The target, a bacterial DUF5679 domain-containing protein: MPSEKAKENKALTATCVACDKAVSTETAVSLTGIEDGRRKPFVVCIPCANKGWRPPGFAGVYTVRPA

The starting design, a 94-residue minibinder: SLGATARVSEADDYVVVTVDARVVIRGRPVDAEMKFVFDKKTGRFTIYISSEAPPSANRELARIAIEIAENQPAVRKAMKKYGGPMEIEFANAQ

Predicted starting complex, target first:
Amino acid sequence: MPSEKAKENKALTATCVACDKAVSTETAVSLTGIEDGRRKPFVVCIPCANKGWRPPGFAGVYTVRPA
Amino acid sequence: SLGATARVSEADDYVVVTVDARVVIRGRPVDAEMKFVFDKKTGRFTIYISSEAPPSANRELARIAIEIAENQPAVRKAMKKYGGPMEIEFANAQ
Repeated sequence: MPSEKAKENKALTATCVACDKAVSTETAVSLTGIEDGRRKPFVVCIPCANKGWRPPGFAGVYTVRPA
Repeated sequence: SLGATARVSEADDYVVVTVDARVVIRGRPVDAEMKFVFDKKTGRFTIYISSEAPPSANRELARIAIEIAENQPAVRKAMKKYGGPMEIEFANAQ
């Protein structure tokens, strides 16, 4: 009936595509990029994302100041 | 309307507040996951937004994310303590 089990193989950890470290999905981000003309999510650890790593085809970034 | 659920994860060098929001874009409900990431050492504050909305919705999603940051208690607390210039990242691409 529910088939969510087929997608749980990385619920606890994922591999950061930028540094290849295993990371918790709670401290990683999913950035949508384009690879071979296909939209796909790229899981990136927060340290790598904070250093500016972005997948190919990623949309731009706003810089916004707090109120 | 916003159906926000906030989860806080803290590490040595950053804090992440995850908010699952249901937002209205051009009259249609869209589910978005927003991660408010605060770098403790640099003061960098970045909002990562993941949704199925097209890139044309990015400005409206950014406006909604800022509204959440101003009203969600966990996000407000982290922003006041660690906040610096905001950067908004989008998970949907052209």

The site had two main parts. The face of the binder's sheet covered target residues Thr25 to Leu31 and the helix carrying Ile46, Pro47 and Asn50. The binder's fifth strand and the loop before it made backbone hydrogen bonds to the target's Thr32, Tyr62 and Val64, passing its Arg54 and Phe58 on the way.

Every structure and effect here was computed rather than measured, by predicting the complex and rating its interface. Each variant added mutations to the parent sequence, meaning the best binder up to that point.

Grafting K35M, G84E, P85S and A91M onto the starting design greatly loosened its predicted grip. Binder Lys35, on the third strand, had hydrogen-bonded to the backbone of target Thr25 and Ala28, which a methionine side chain cannot do. The variant found no reliable placement, though, and the changes in the loop and fifth strand could share the blame.

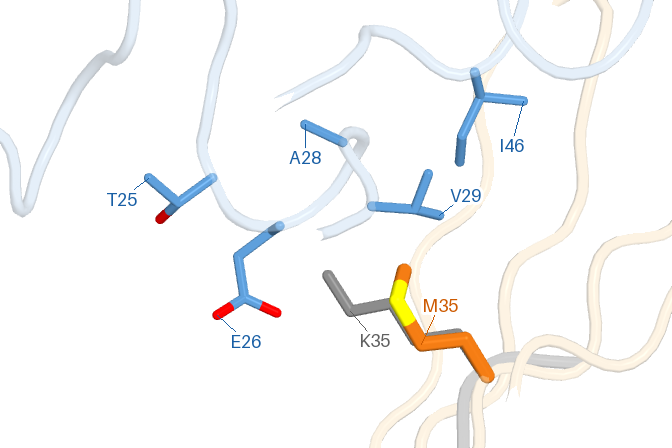
K35M overlaid on the parent's pose, with the old side chain gray, the new one orange, and target Thr25, Glu26, Ala28, Val29 and Ile46 blue. These views use one predicted model apiece and draw its polar contacts as dashes; a bond that most other predictions lack is treated as absent in the text.

With K35M and I88V, the binder's modelled hold weakened sharply, leaving its position uncertain. Besides removing the lysine's amine, this shortened binder Ile88, which had rested against target Tyr62 and Val64. The shared mutation cast suspicion on K35M without isolating it.

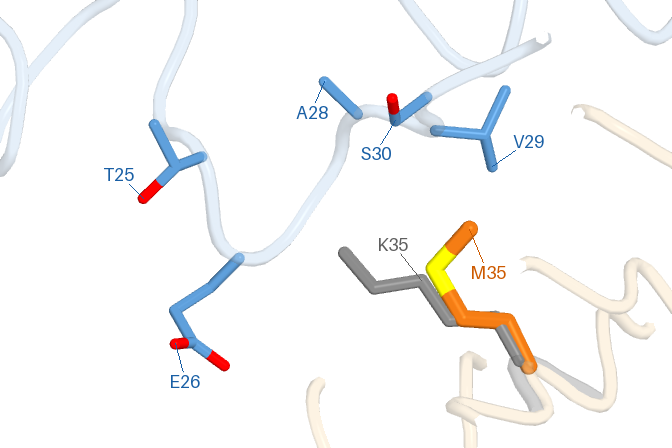
K35M on the parent's pose, near target Thr25, Glu26 and Ala28.

The variant with R44E, Y48P, M86F and E89V was predicted to bind less favorably than the parent sequence, and no dependable complex emerged. Binder Tyr48 had covered target Val29, Leu31 and Ala49, and proline there probably disturbed the fourth strand too. The other mutations removed side chains that had met target Asn50, Arg54 and Val64.

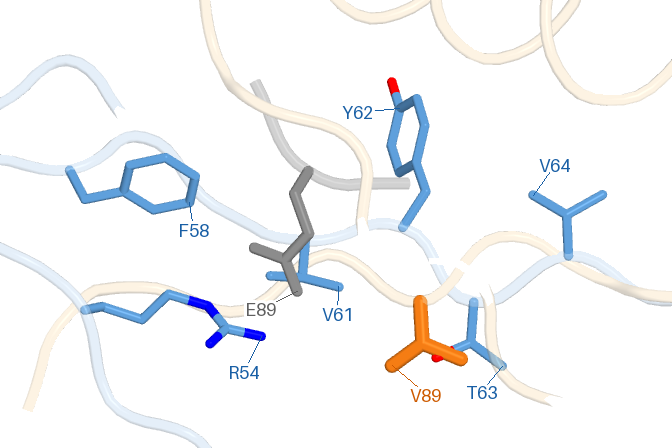
E89V on the parent's pose, near target Arg54, Phe58 and Val61.

Next came I88L and A91T, and predicted affinity was about the same. Binder Leu88 stayed against target Tyr62, while its backbone bond moved to Thr63. Binder Thr91 traded bonding with target Thr32 for a hydrogen bond to the Ser30 backbone. The fifth strand seemed able to adjust, but neither mutation was kept.

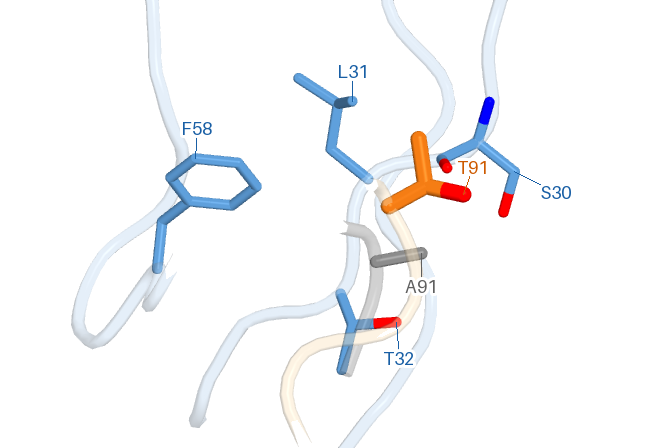
A91T beside target Ser30, Leu31 and Thr32.

Adding R7H and A91S to the parent sequence left its computed grip essentially unchanged. On the binder's first strand, His7 replaced a salt bridge to target Glu26 with a hydrogen bond. Binder Ser91 reached the target's Ser30 backbone, as threonine had. These looked like even trades, and the parent stayed.

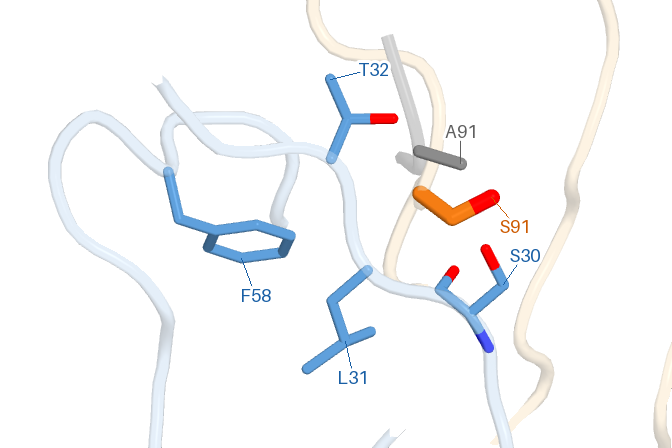
A91S beside target Ser30, Leu31 and Thr32.

With R7K and E89Y, the predicted hold was much the same. Binder Lys7 preserved the salt bridge to target Glu26. Binder Tyr89 hydrogen-bonded to target Arg54 and lay against Phe58 and Val61, suggesting that the glutamate's salt bridge was replaceable. Neither mutation was carried forward.

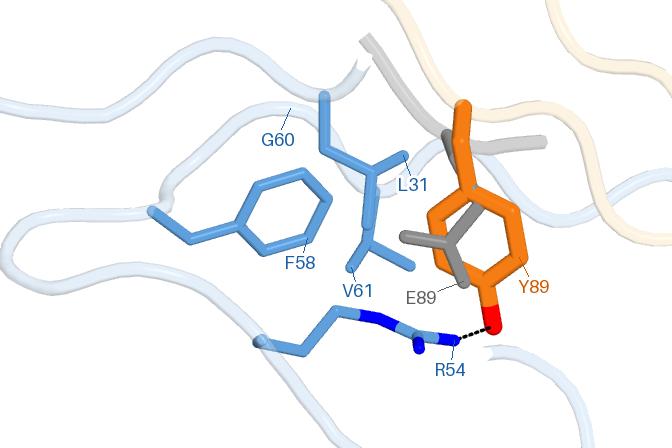
E89Y among target Arg54, Phe58 and Val61.

The variant with Y14E, R59I, M86F and F90W was computed to bind far less favorably than the parent sequence. On the second strand, binder Tyr14 had covered target Thr27, Ile46 and Pro47, a largely nonpolar patch unlikely to welcome glutamate. Binder Phe90 and, marginally, Arg59 had met target Tyr62. Without a trustworthy structure, the causes could not be separated.

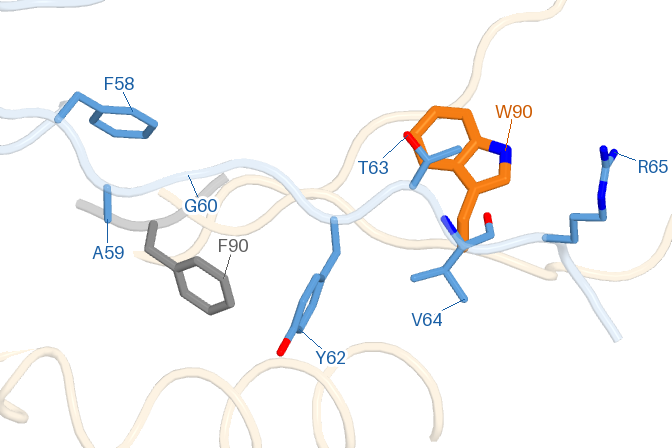
F90W on the parent's pose, near target Phe58, Gly60 and Tyr62.

S9W and Y14Q followed, and predicted affinity fell steeply, with no settled binding mode. Binder Ser9 had only grazed target Glu26, so tryptophan added bulk at the rim. Glutamine at binder position 14 was uncharged, but lacked the ring that had covered the target's helix.

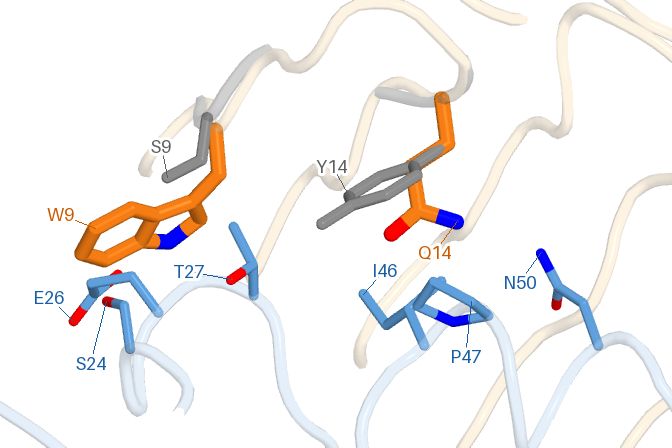
Y14Q and S9W on the parent's pose, near target Glu26, Thr27, Ile46 and Pro47.

Introducing K35Y and V37Q greatly weakened the modelled grip. The third strand lost both the lysine that bonded to the target's backbone and the valine that touched target Ile46. A polar amide probably suited that isoleucine poorly, although the complex was too uncertain to show it.

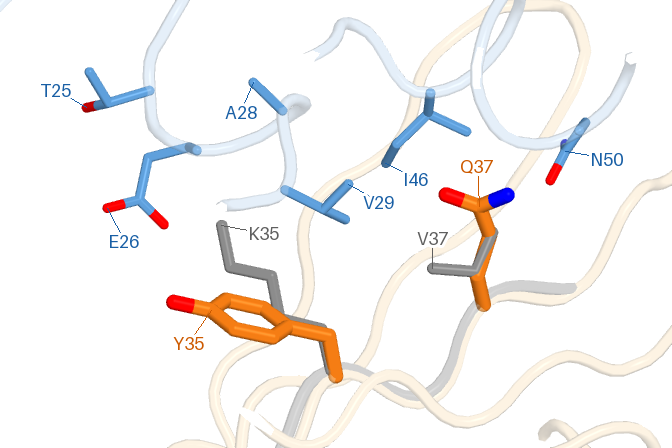
K35Y and V37Q on the parent's pose, near target Thr25, Ala28 and Ile46.

With E89A and A93M, the predicted hold tightened greatly, and this became the parent sequence. Binder Ala89 gave up the salt bridge to target Arg54 but still touched Phe58. In the binder's tail, Met93 met target Pro41, whereas alanine had met Ile34. Binder Phe90 gained a backbone bond to target Thr32 as binder Ala91 lost one. A smaller residue at 89 may have let the strand settle differently, though the methionine could also have contributed.

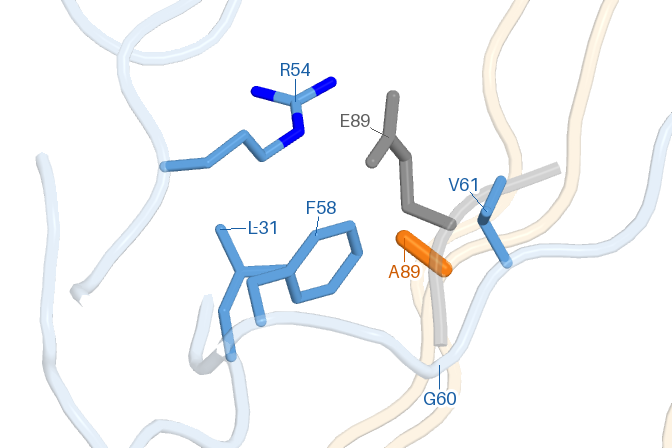
E89A among target Leu31, Arg54 and Phe58.

The Y14E and P85D variant was predicted to bind far less favorably than this new parent and could not be placed with confidence. Both mutations put negative charge where binder rings had met nonpolar surface: Tyr14 at target Ile46 and Pro47, and Pro85 at target Val64.

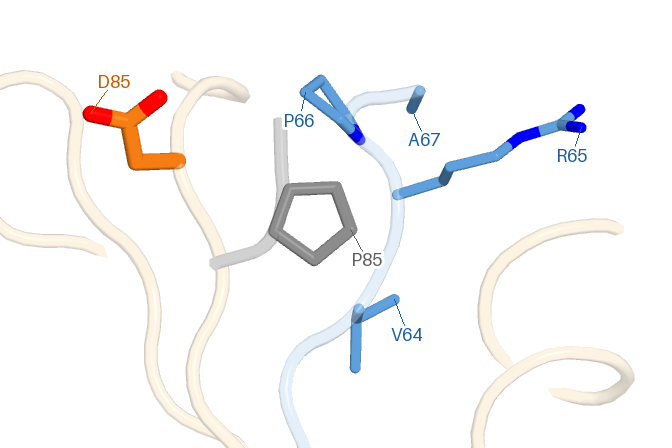
P85D on the parent's pose, near target Val64, Arg65 and Pro66.

For S9V, S50I, M86D and E87K, computed affinity was much worse. In the parent, binder Glu87 had taken over the salt bridge to target Arg54, which lysine would be expected to repel. The binder shifted, and its residues 86 and 88 lost their backbone bonds to target Val64 and Tyr62. Closer contact between binder Ile50 and target Ser30 did not compensate.

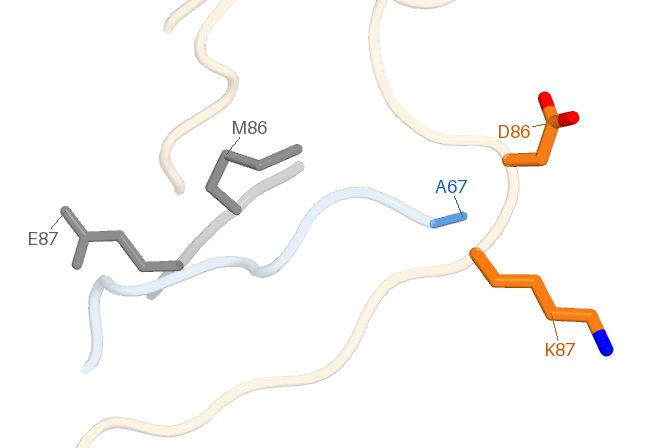
E87K and M86D near target Ala67, with the parent binder laid onto the new pose.

Grafting Y14F, D39T, N58E and E87A onto the parent sequence loosened its predicted grip severely. Binder Phe14 kept the tyrosine's neighbors and Thr39 hydrogen-bonded to target Asn50, but binder Ala87 could not pair with target Arg54. The pose moved, and backbone bonds to target Thr32 disappeared. Both variants lacking the binder's Glu87 had shifted, hinting that it helped position the strand.

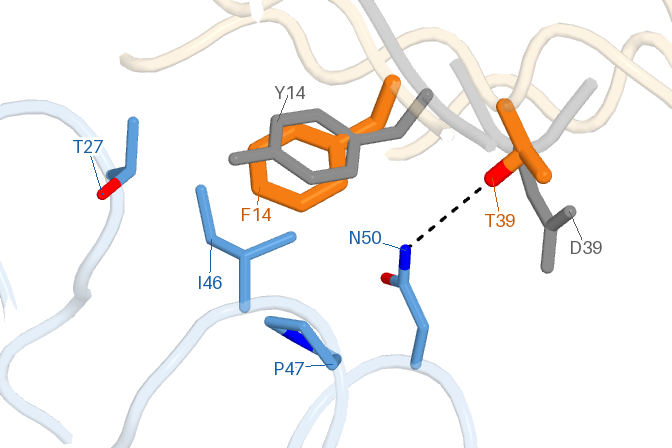
Y14F and D39T beside target Thr27, Ile46, Pro47 and Asn50.

With D39N, G84P, M86D and M93A, the modelled hold tightened, and all four were carried forward. Binder Pro84 made a new contact with target Pro66 and may have stiffened its own loop. Binder Asn39 stayed against target Asn50, while binder Asp86 kept the backbone bond to target Val64, so aspartate there need not break that pairing. Restoring the binder's Ala93 gave up the contact with target Pro41, which was apparently dispensable.

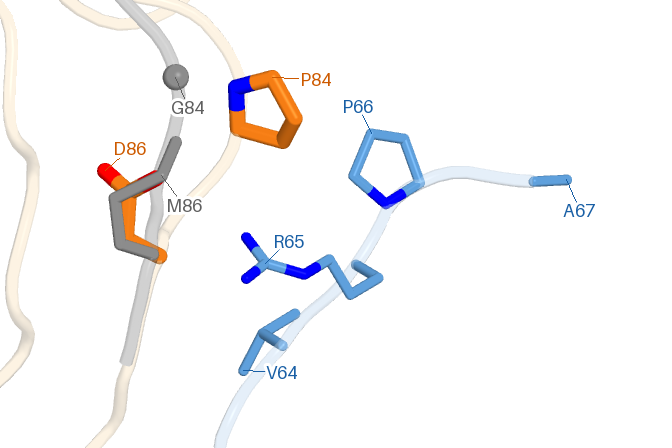
M86D and G84P beside target Val64, Arg65 and Pro66.

The Y14F and A93T variant was computed to bind far less favorably than the updated parent. Binder Phe14 still covered target Ile46 and Pro47, but touched Asn50 in place of Thr27. Binder Thr93 only brushed target Pro41. This suggested a role for the tyrosine's hydroxyl, although the contacts did not explain so large a loss.

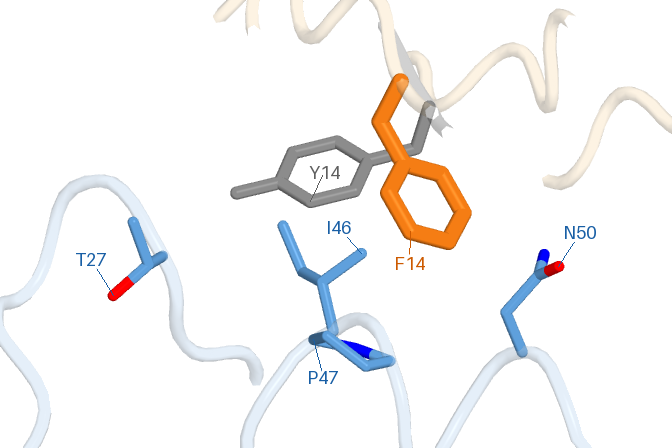
Y14F beside target Thr27, Ile46, Pro47 and Asn50.

Y14L, I88L, A89H and F90I came next, and predicted affinity dropped sharply. Binder Leu14 no longer reached target Thr27, binder Leu88 lost target Val64, and binder Ile90 lost the ring's packing against target Gly60. Binder His89 touched more of the target than alanine had, a reminder that extra contacts at one position do not guarantee a better design.

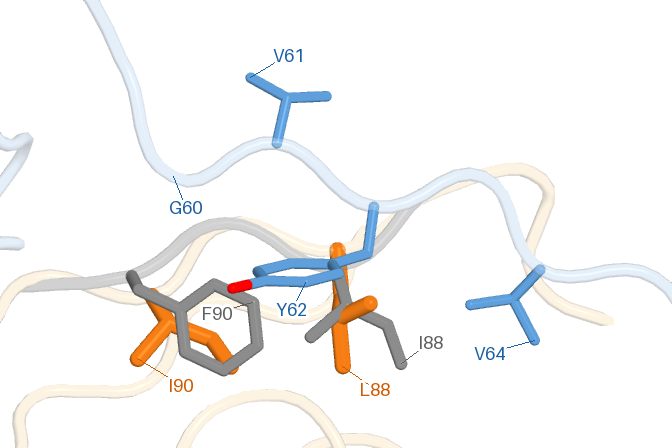
F90I and I88L beside target Gly60, Val61, Tyr62 and Val64.

Adding F90Y and Q94I improved the predicted grip, and both joined the parent sequence. Binder Tyr90 kept the backbone bonds to target Thr32 and Gly60 and extended its packing to Val61. At the binder's terminus, Ile94 lay against target Arg39, where glutamine had found no steady partner. Either could explain the gain, which came even though binder Pro84 lost touch with target Pro66.

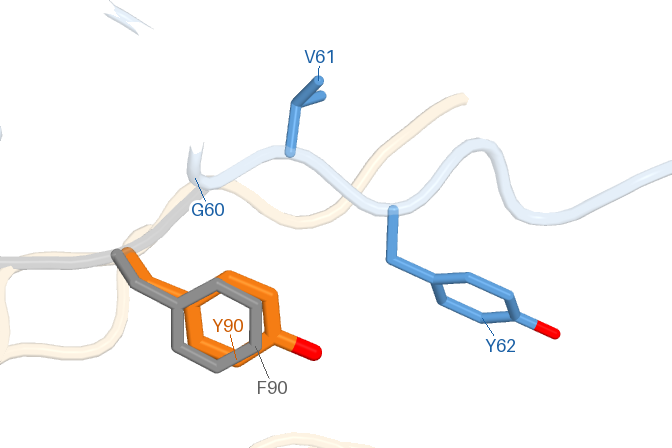
F90Y beside target Gly60, Val61 and Tyr62.

With V37F and Y48S, the computed hold loosened greatly, and no convincing arrangement remained. Binder Tyr48 had covered target Val29 and Leu31 while hydrogen-bonding to Arg54, a span serine is too short for. Phenylalanine at binder position 37 may also have crowded target Ile46.

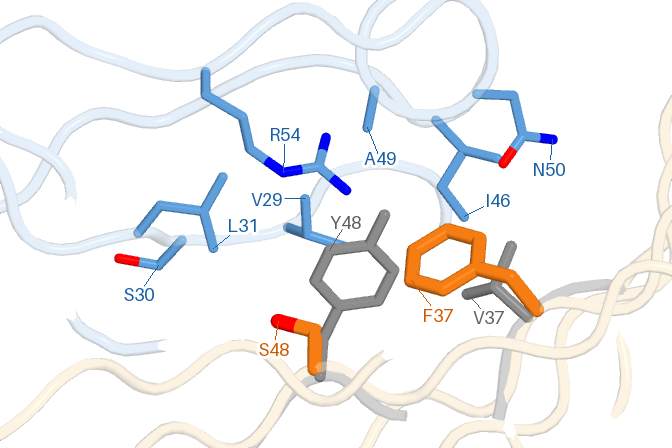
Y48S and V37F on the parent's pose, near target Val29, Leu31, Ile46 and Arg54.

The V37L and N39H variant was predicted to bind far less favorably than the parent sequence. Both mutations enlarged third-strand side chains facing the target's helix, at Ile46 and Asn50 respectively. Crowding was a plausible cause, but there was no reliable structure to confirm it.

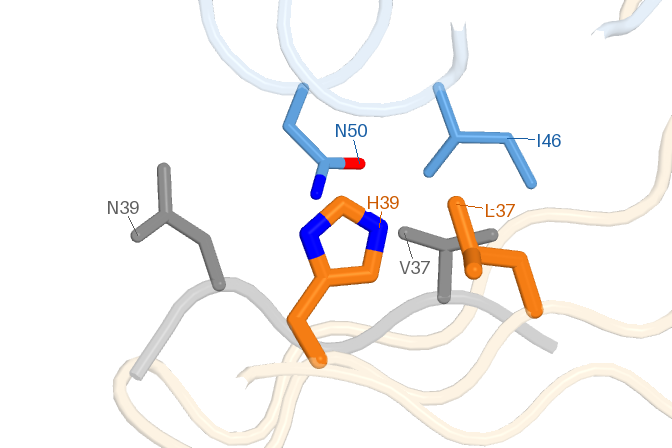
V37L and N39H beside target Ile46 and Asn50.

The best design carried D39N, G84P, M86D, E89A, F90Y and Q94I. It had a confidently modelled interface and was predicted to bind far better than the start.

Its sequence: SLGATARVSEADDYVVVTVDARVVIRGRPVDAEMKFVFNKKTGRFTIYISSEAPPSANRELARIAIEIAENQPAVRKAMKKYGPPDEIAYANAI

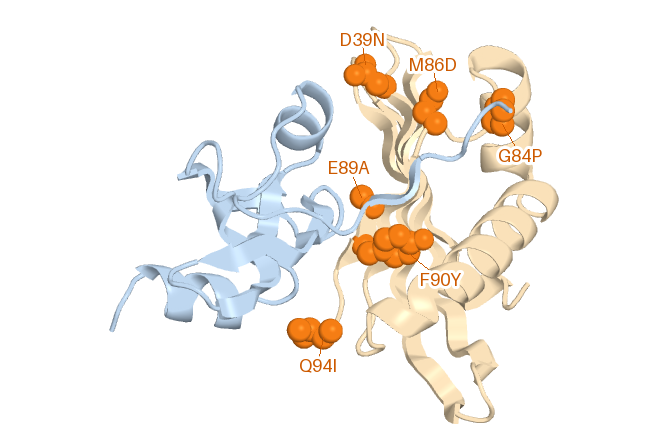
The final complex, with the target pale blue, the binder pale orange and side chains that differ from the start as orange spheres.

Against this target, the predictions favored a binder whose fifth strand and flanking loops made backbone bonds to target Thr32, Gly60, Tyr62 and Val64. Along that stretch, the preferred binder had glutamate at 87 for target Arg54, an aliphatic side chain at 88, a small alanine at 89 and tyrosine at 90, with proline at 84 and isoleucine at 94 on either side. Binder positions 7 and 91 tolerated modest substitutions.

Across the binder's sheet, the predictions favored Tyr14 over target Thr27, Ile46 and Pro47, Lys35 as a hydrogen-bond donor to the target's backbone, a compact Val37 against target Ile46, and Tyr48 over target Val29 and Leu31. They disfavored variants that replaced either tyrosine or the lysine, put a larger or polar residue at 37, or removed the negative charge at 87. Because the mutations came in groups, each preference remains an inference, with the most repeated support for keeping the binder's Tyr14.